# Design review: a nanobody against CqsS

## The target and its site

The target was the CAI-1 autoinducer sensor kinase/phosphatase CqsS from Planctomycetota, in a sequence that may represent a single domain. The site was a mostly helical surface with adjoining loops, and the binder was a 113-residue nanobody (VHH).

Target sequence: MTTILLVDDHDDIRDMIARQLQQRGFAVATASNGLEAVLQTAQVAPACILMDINMPELDGIEATMQIRAADTEQRIPVIALTAYALPDDKDRALAAGCDAFLPKPVDFDQLFQQISELIGEESPQD

Starting nanobody: DVQLVESGGGLVQPGGSLRLSCAASESTIKDLIMAWYRQGPGEQRELVAVILPDSLAAYADSVKGRFTISRDNAKNMVYLLMSNLRPEDTAVYYCNRLFGSPWGQGTQVTVSS

Modelled complex:
Amino acid sequence: MTTILLVDDHDDIRDMIARQLQQRGFAVATASNGLEAVLQTAQVAPACILMDINMPELDGIEATMQIRAADTEQRIPVIALTAYALPDDKDRALAAGCDAFLPKPVDFDQLFQQISELIGEESPQD
Amino acid sequence: DVQLVESGGGLVQPGGSLRLSCAASESTIKDLIMAWYRQGPGEQRELVAVILPDSLAAYADSVKGRFTISRDNAKNMVYLLMSNLRPEDTAVYYCNRLFGSPWGQGTQVTVSS
């Protein structure tokens, strides 16, 4: 069972995305802010982090920076999620160490494709 | 490499308190996320608390409200104040940067029932 860490400060959005992930066979750990995200990353060692950065403050950006500073190998993929697809938001997310950037509302087919590409869960080719 | 020395452990009765110290040397820790971990008998090492460079802290559910992590960057120190200790808190406690290695020797905390 592959575990995804889902970070979002809106209960309804977090619950909806978690249900979609679970329906696709993922285990889901959750965090409601950047500090919880750091703690959960260390406790769970998720295969991928979905990090909400949709805030004027840098909570999701700061959390990503702290995770990346602690793990210079960037072993855990991070997908940034945002309600605003402004160029500055994408640049800030990539500079903080995010591996991908997706807008909200989430297109789940696109999300699952991105998760598969980043964690490398493809069937072996014989 | 940061060298870390844990101290302050000991034998304590349930409900008691201890303050653990982590002295860092060879490198400053002021820009690192620091953490306390523990490993009970026959268990895997688990994260107990984290503290960011700006002193924001988070805790495992099992210790919330009872433990307080803090840091003194000028002295290159991290602390864990443990209150209302329970027998299940018995473990070797380790300090490290988040995702760090190698580990120090740790400090033993024993809460007698």

Numbering is sequential along each chain and follows no antibody scheme. The site included target Leu35, Glu36, Val38, Leu39, Thr41, Ala42, Gln43, Gln66 and Ala70 in helices, and Glu57, Leu58 and Asp71 in loops.

Every structure and every effect on binding described here was a computational prediction, and none was measured. All mutations were in the binder. Each variant was built on and compared with the reference, the best design up to that point, and its mutations were carried forward only if it did better.

## CDR2 and target Leu35

The first variant combined Leu52Val, Leu56Gln and Ala57Gly in CDR2. Binder Leu52 had rested against target Leu35 and Gln66, Leu56 had also met Leu35, and Ala57 had only grazed it. Against the target, the variant was predicted to perform worse than the reference. It could not be placed reliably on the site. Less nonpolar cover for Leu35 and a more flexible loop were both plausible causes, but the mutations could not be judged separately.

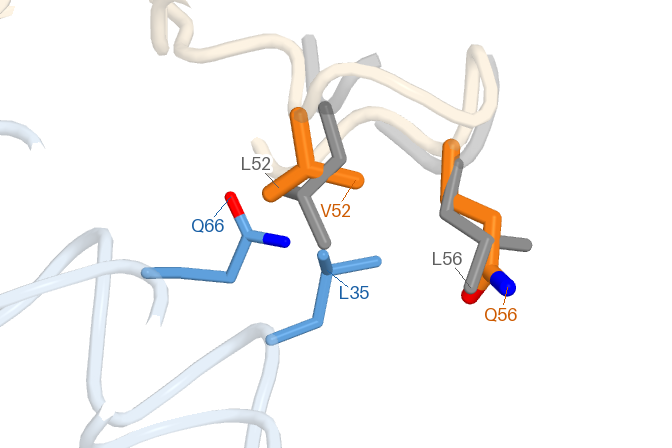
Leu52Val and Leu56Gln beside target Leu35 and Gln66, with old side chains in gray, new ones in orange and target residues in blue. Throughout, dashed lines are the polar contacts of just the one model drawn; the description keeps to bonds found in a majority of the models.

Leu56Thr changed just one of the leucines that lay against target Leu35. The variant was computed to be affinity-lowering, and its binding mode was uncertain. Threonine is shorter and more polar than leucine, so position 56 probably needed more reach to cover Leu35.

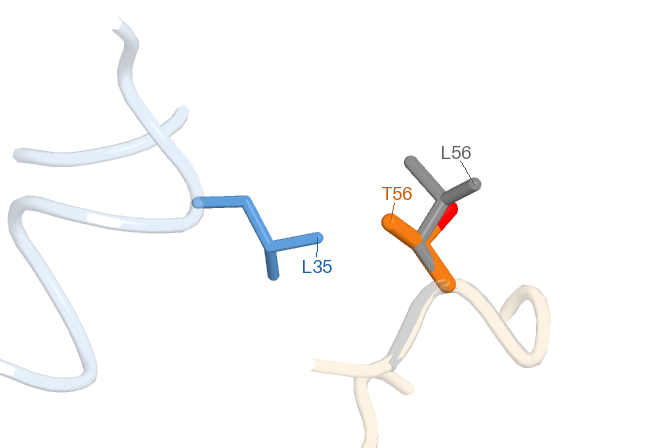
Leu56Thr near target Leu35, with the variant laid onto the reference pose.

## Around target Gln66 and Ala70

Arg97Tyr replaced a CDR3 arginine that had made only glancing contact with target Ala70. The predicted result was poorer binding, with no dependable placement on the target. So faint an original contact did not explain the loss.

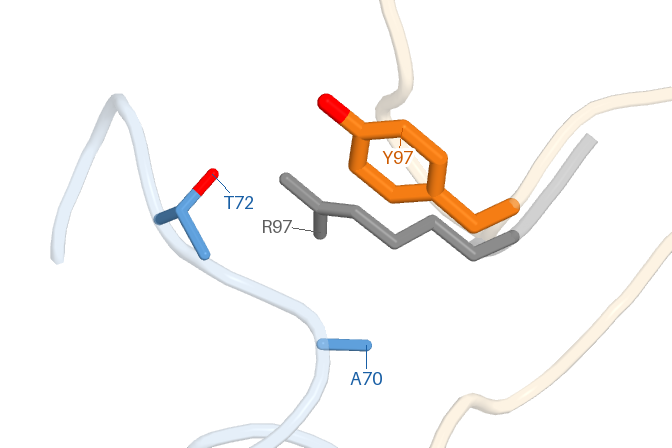
Arg97Tyr with target Ala70 and Thr72.

Ile33Asn put an amide in CDR1 where isoleucine had leaned on target Gln66. With this mutation, the modelled binder appeared to bind less tightly, and its position became uncertain. Although glutamine ends in a polar group, its stem is nonpolar, and a hydrocarbon side chain may have suited that surface better than a small amide.

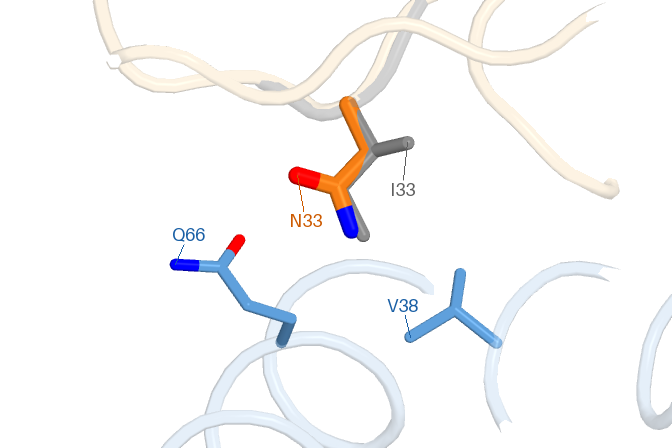
Ile33Asn near target Val38 and Gln66, with the variant laid onto the reference pose.

Arg97Met exchanged the arginine at the edge of target Ala70 for a long, uncharged side chain. It was predicted to weaken binding, and no trustworthy complex emerged. Since tyrosine and methionine had both fared worse, the arginine may have helped to shape CDR3 or offered useful charge near target Asp71, though its contacts established neither role.

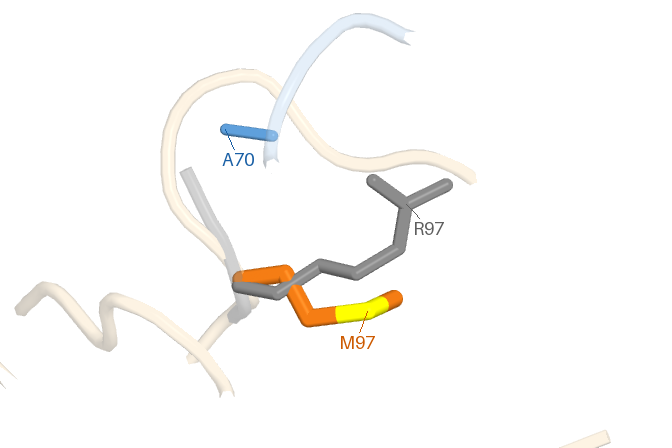
Arg97Met near target Ala70, with the variant laid onto the reference pose.

Phe99Leu removed the CDR3 ring that had lain across target Thr41, Ala42, Ala70 and Asp71. In the prediction, this variant performed worse than the reference and lacked a well-defined binding mode. Leucine kept the nonpolar character, so the likely deficit was the broad, flat face with which a ring can cover small residues such as alanine.

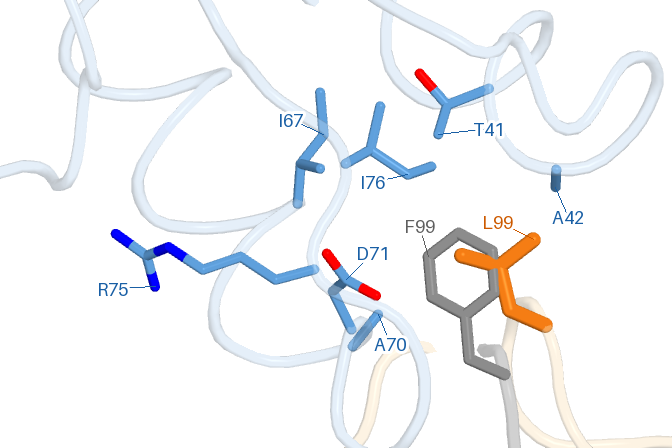
Phe99Leu among target Thr41, Ala42, Ile67, Ala70, Asp71, Arg75 and Ile76.

Leu52Asp introduced a carboxylate where the binder's leucine had spanned target Leu35 and Gln66. The calculation classed it as affinity-lowering and left its docking unresolved. Burying a charge against leucine costs hydration, and the target's nearby acidic residues may have added repulsion.

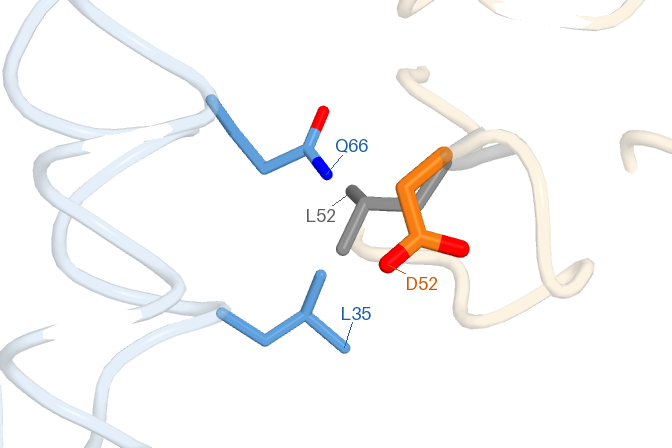
Leu52Asp near target Leu35 and Gln66, with the variant laid onto the reference pose.

Ile33Val trimmed one carbon from the side chain that met target Gln66. Predicted binding was essentially unaffected. Valine still touched Gln66, although binder Leu47 lost its contact with target Ala42. Set beside Ile33Asn, this suggested that a branched, nonpolar side chain mattered more than its exact length. The starting design remained the reference.

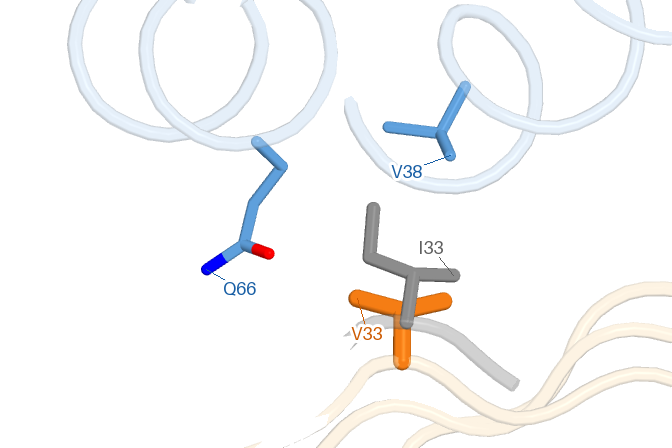
Ile33Val with target Val38 and Gln66.

## Across the helices, from target Leu39 to Gln66

The next variant combined Ile33Pro, Pro53Val and Leu56Arg. Binder Ile33 had contacted target Gln66, Pro53 had only brushed it, and Leu56 had rested on Leu35. With these mutations, the binder was predicted to bind more tightly, and the variant became the reference.

Pro33 reached target Ala69 and Ala70 as well as Gln66. Val53 lay against Gln66 and hydrogen-bonded to it through the binder's backbone, while Arg56 met target Leu58 and formed a salt bridge with Glu62. Binder Leu52 also gained target Val38, and Phe99 gained Ile67. Replacing Pro53 freed a backbone NH, and arginine suited the acidic surroundings, but this variant alone could not assign the credit.

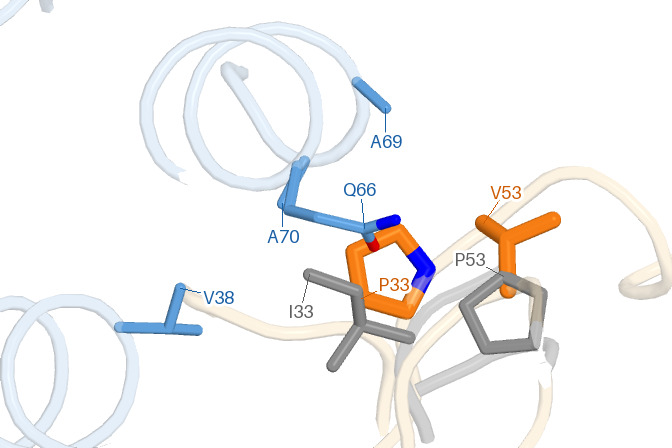
Ile33Pro and Pro53Val with target Val38, Gln66, Ala69 and Ala70.

Pro33Ser, Tyr59Ser and Phe99Leu were then made together. Binder Pro33 had covered target Gln66, Ala69 and Ala70, Tyr59 had skimmed Leu39, and Phe99 had touched Thr41, Ala42, Ile67, Ala70 and Asp71. The combination was predicted to weaken binding greatly. Ser33 hardly reached Gln66, Ser59 remained marginal at Leu39, and Leu99 kept only Asp71. Binder Val53 also lost its hold on Gln66, hydrogen bond included. The shrunken CDR3 contact agreed with the earlier Phe99Leu result, although either serine could have contributed.

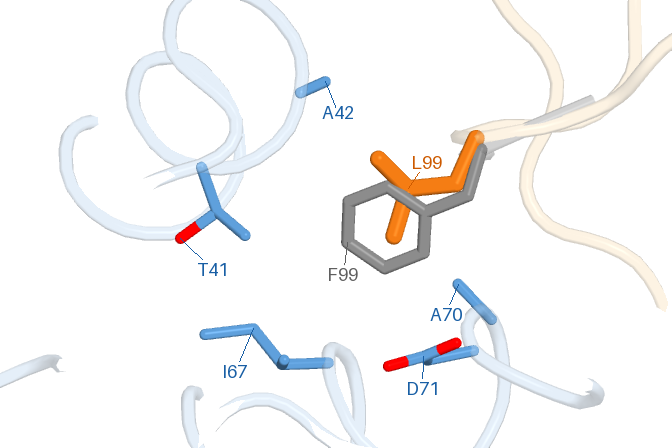
Phe99Leu with target Thr41, Ala42, Ile67, Ala70 and Asp71.

Another variant carried Pro33Arg, Leu52Phe and Arg97Lys. In the reference, binder Pro33 sat on target Gln66, Ala69 and Ala70, Leu52 lay among Leu35, Val38, Leu58 and Gln66, and Arg97 lightly touched Ala70 and Thr72. The variant was computed to perform worse than the reference.

Arg33 hydrogen-bonded to the side chain and backbone of target Gln66 but gave up the alanines, and Phe52 lost Leu58. Salt bridges joined binder Lys97 to target Asp71 and binder Lys64 to target Glu36, while Arg56 gained target Leu35 and Phe99 gained Thr72. However, binder Val53 lost Gln66 and Leu47 lost Ala42. The new bonds, which would compete with water, apparently did not repay the disturbed fit, and no single mutation could be blamed.

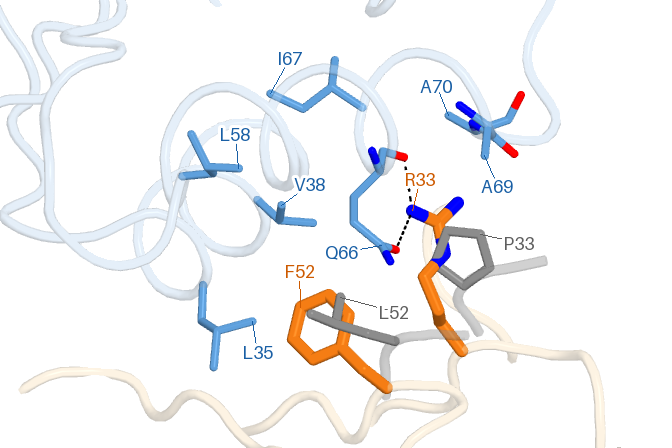
Leu52Phe and Pro33Arg with target Leu35, Val38, Leu58, Gln66, Ile67, Ala69 and Ala70.

Leu52Asn placed a neutral amide where leucine had nestled among target Leu35, Val38, Leu58 and Gln66. It was predicted to be strongly affinity-lowering, and the complex could not be modelled with confidence. Together with Leu52Asp, this implied that polarity was poorly tolerated in this largely nonpolar patch even without a charge.

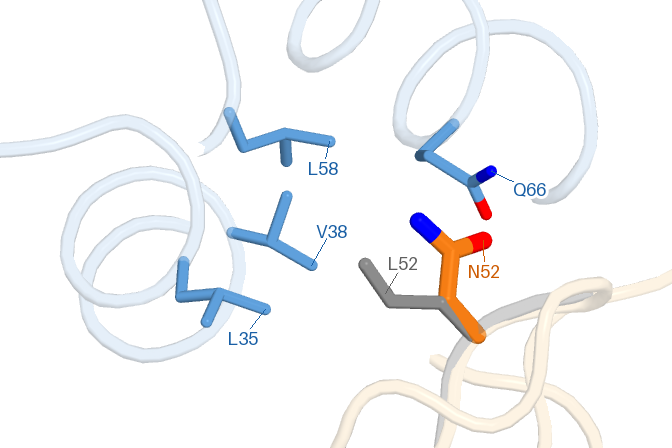
Leu52Asn near target Leu35, Val38, Leu58 and Gln66, with the variant laid onto the reference pose.

Leu32Phe, Val50Asp and Tyr59Met came as a set. Binder Leu32 had grazed target Ala69, Val50 had pressed on Leu39, and Tyr59 had just reached Leu39. The computed outcome was much poorer binding. Each new side chain kept roughly the old contact, while binder Phe99 lost target Ile67. A carboxylate held against Leu39 made Asp50 the likeliest cause, but that mutation was never tested alone.

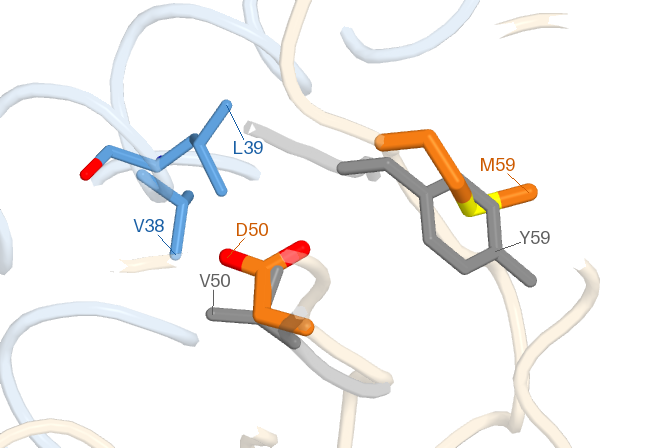
Val50Asp and Tyr59Met with target Val38 and Leu39.

Pro33Ile restored the original CDR1 residue in place of the proline that touched target Gln66, Ala69 and Ala70. With it, the modelled binder appeared to bind more tightly, and this variant, still carrying Val53 and Arg56, became the reference.

Ile33 contacted only Gln66. Binder Arg56 gained target Leu35 and a hydrogen bond to the Glu57 backbone, and binder Lys64 paired with Glu36. Meanwhile Leu47 lost target Ala42, and Leu52 lost Val38 and Gln66. These mixed changes gave no clear explanation, but the result showed that the earlier predicted gain had not required proline and pointed to the CDR2 mutations.

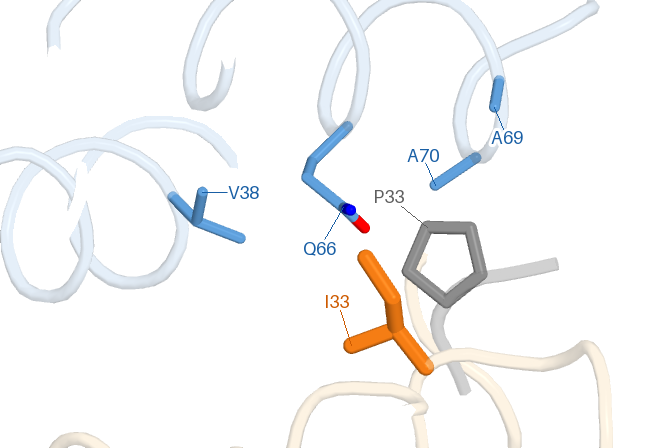
Pro33Ile with target Val38, Gln66, Ala69 and Ala70.

## The target's Ala42–Ala70 surface and Leu35 edge

Leu98Tyr enlarged a CDR3 side chain that had rested on target Ala42. It was predicted to weaken binding. Tyr98 touched target Val38, Ala42 and Ala70 and hydrogen-bonded to the Val38 backbone, and binder Phe99 gained Ile76. In CDR2, however, Leu52 lost target Leu58 and Arg56 lost its bond to Glu57. The bulkier ring may have shifted the binder, improving local contact at the expense of the other side of the interface.

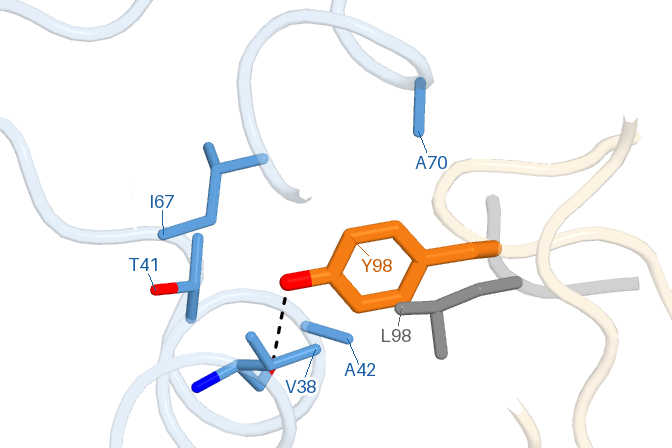
Leu98Tyr with target Val38, Thr41, Ala42, Ile67 and Ala70.

Phe99Tyr added a hydroxyl to the ring lying on target Thr41, Ala42, Ala70 and Asp71. The variant was predicted to perform better than the reference and took its place. Tyr99 kept Ala42, Ala70 and Asp71 but not Thr41, and binder Leu47 regained target Ala42. The aromatic face was preserved, and the hydroxyl may have suited the polar rim, although no new hydrogen bond accounted for the gain.

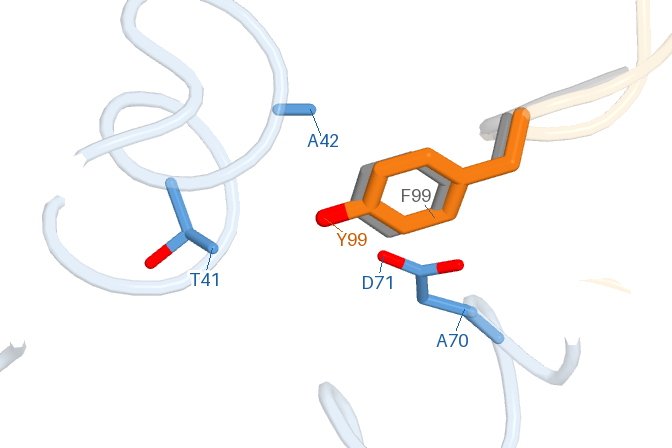
Phe99Tyr with target Thr41, Ala42, Ala70 and Asp71.

Arg56Leu returned the starting residue to CDR2, where the arginine now lay against target Leu35. It was computed to be affinity-lowering. Leucine touched Leu35 too, so direct contact did not explain the difference. Arginine's long stem could provide the cover that threonine probably lacked, while its charge may have complemented target Glu57 and Glu62. This variant isolated a predicted benefit of Arg56, which was retained.

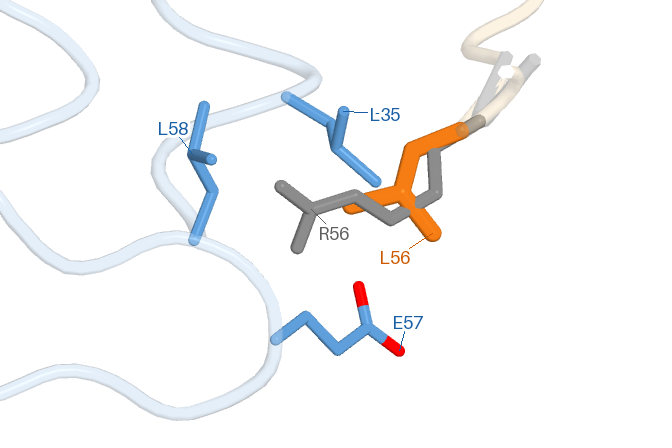
Arg56Leu with target Leu35, Glu57 and Leu58.

Leu98Ala cut back the side chain that now bridged target Ala42 and Ala70. The prediction was far poorer binding, with no reliable arrangement of the two proteins. A methyl group probably left a gap between the target's small alanines. With tyrosine also disfavored, position 98 appeared to need a medium-sized nonpolar residue.

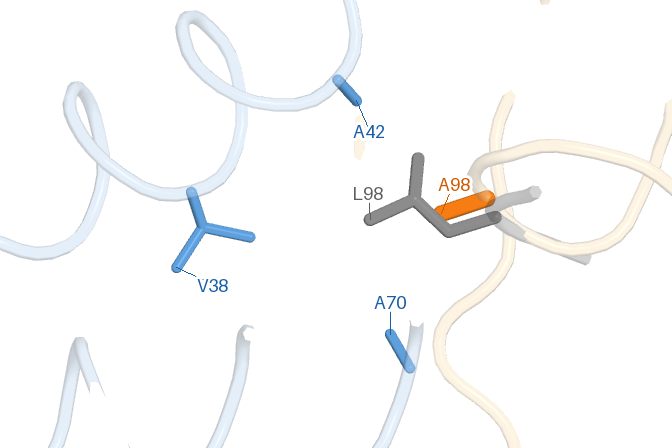
Leu98Ala near target Val38, Ala42 and Ala70, with the variant laid onto the reference pose.

Tyr99Asp substituted a short acid for the ring covering target Ala42, Ala70 and Asp71. With it, the binder was predicted to bind much less tightly, and its placement was again uncertain. The mutation removed the aromatic surface and probably brought a negative charge close to target Asp71.

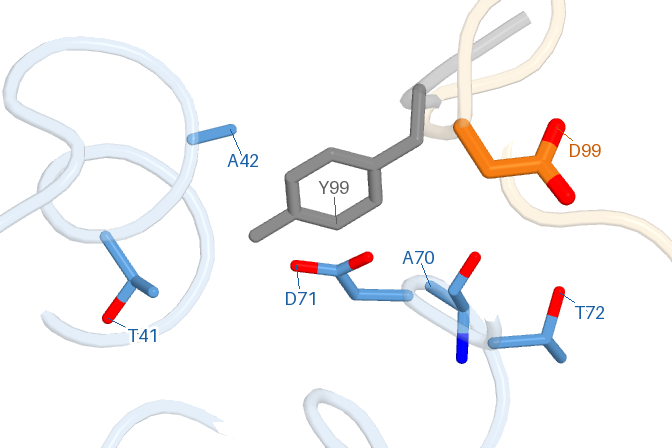
Tyr99Asp near target Thr41, Ala42, Ala70, Asp71 and Thr72, with the variant laid onto the reference pose.

## The resulting interface

The best design overall was the Phe99Tyr variant, which differed from the start by Pro53Val, Leu56Arg and Phe99Tyr. It was predicted to bind far better than the starting nanobody, with a confidently modelled interface. Val53 was never tested alone and was not among the final contacts, so its contribution remained uncertain.

Final nanobody: DVQLVESGGGLVQPGGSLRLSCAASESTIKDLIMAWYRQGPGEQRELVAVILVDSRAAYADSVKGRFTISRDNAKNMVYLLMSNLRPEDTAVYYCNRLYGSPWGQGTQVTVSS

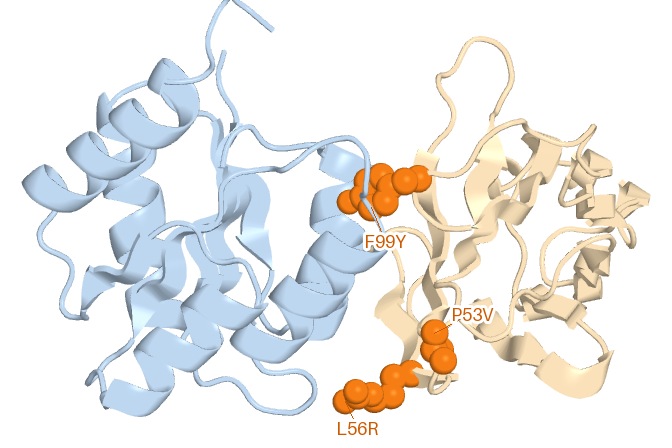
The final complex, with the target in pale blue, the binder in pale orange and the side chains that differ from the start as orange spheres.

The predictions favored a nonpolar center with polar groups at its margins. Binder Val50, Leu52 and Ala58 covered the target's Leu35, Leu39 and Leu58 patch, with leucine the preferred residue tried at 52. Position 33 suited isoleucine, or comparably valine, against target Gln66. Over target Ala42 and Ala70, the preference was for leucine at 98 and an aromatic ring at 99, with tyrosine ahead of phenylalanine. Arginine was favored at 56 and, for less clear reasons, at 97. Framework Leu47 met target Leu39, Ala42 and Gln43, and framework Lys64 paired with Glu36, though neither was varied.

The predictions argued against small polar or acidic residues at 33 and 52, and probably at 50, against a short side chain at 56, against much smaller or larger residues at 98, and against losing the ring at 99. They did not reward extra hydrogen bonds or salt bridges that came at the cost of the existing fit.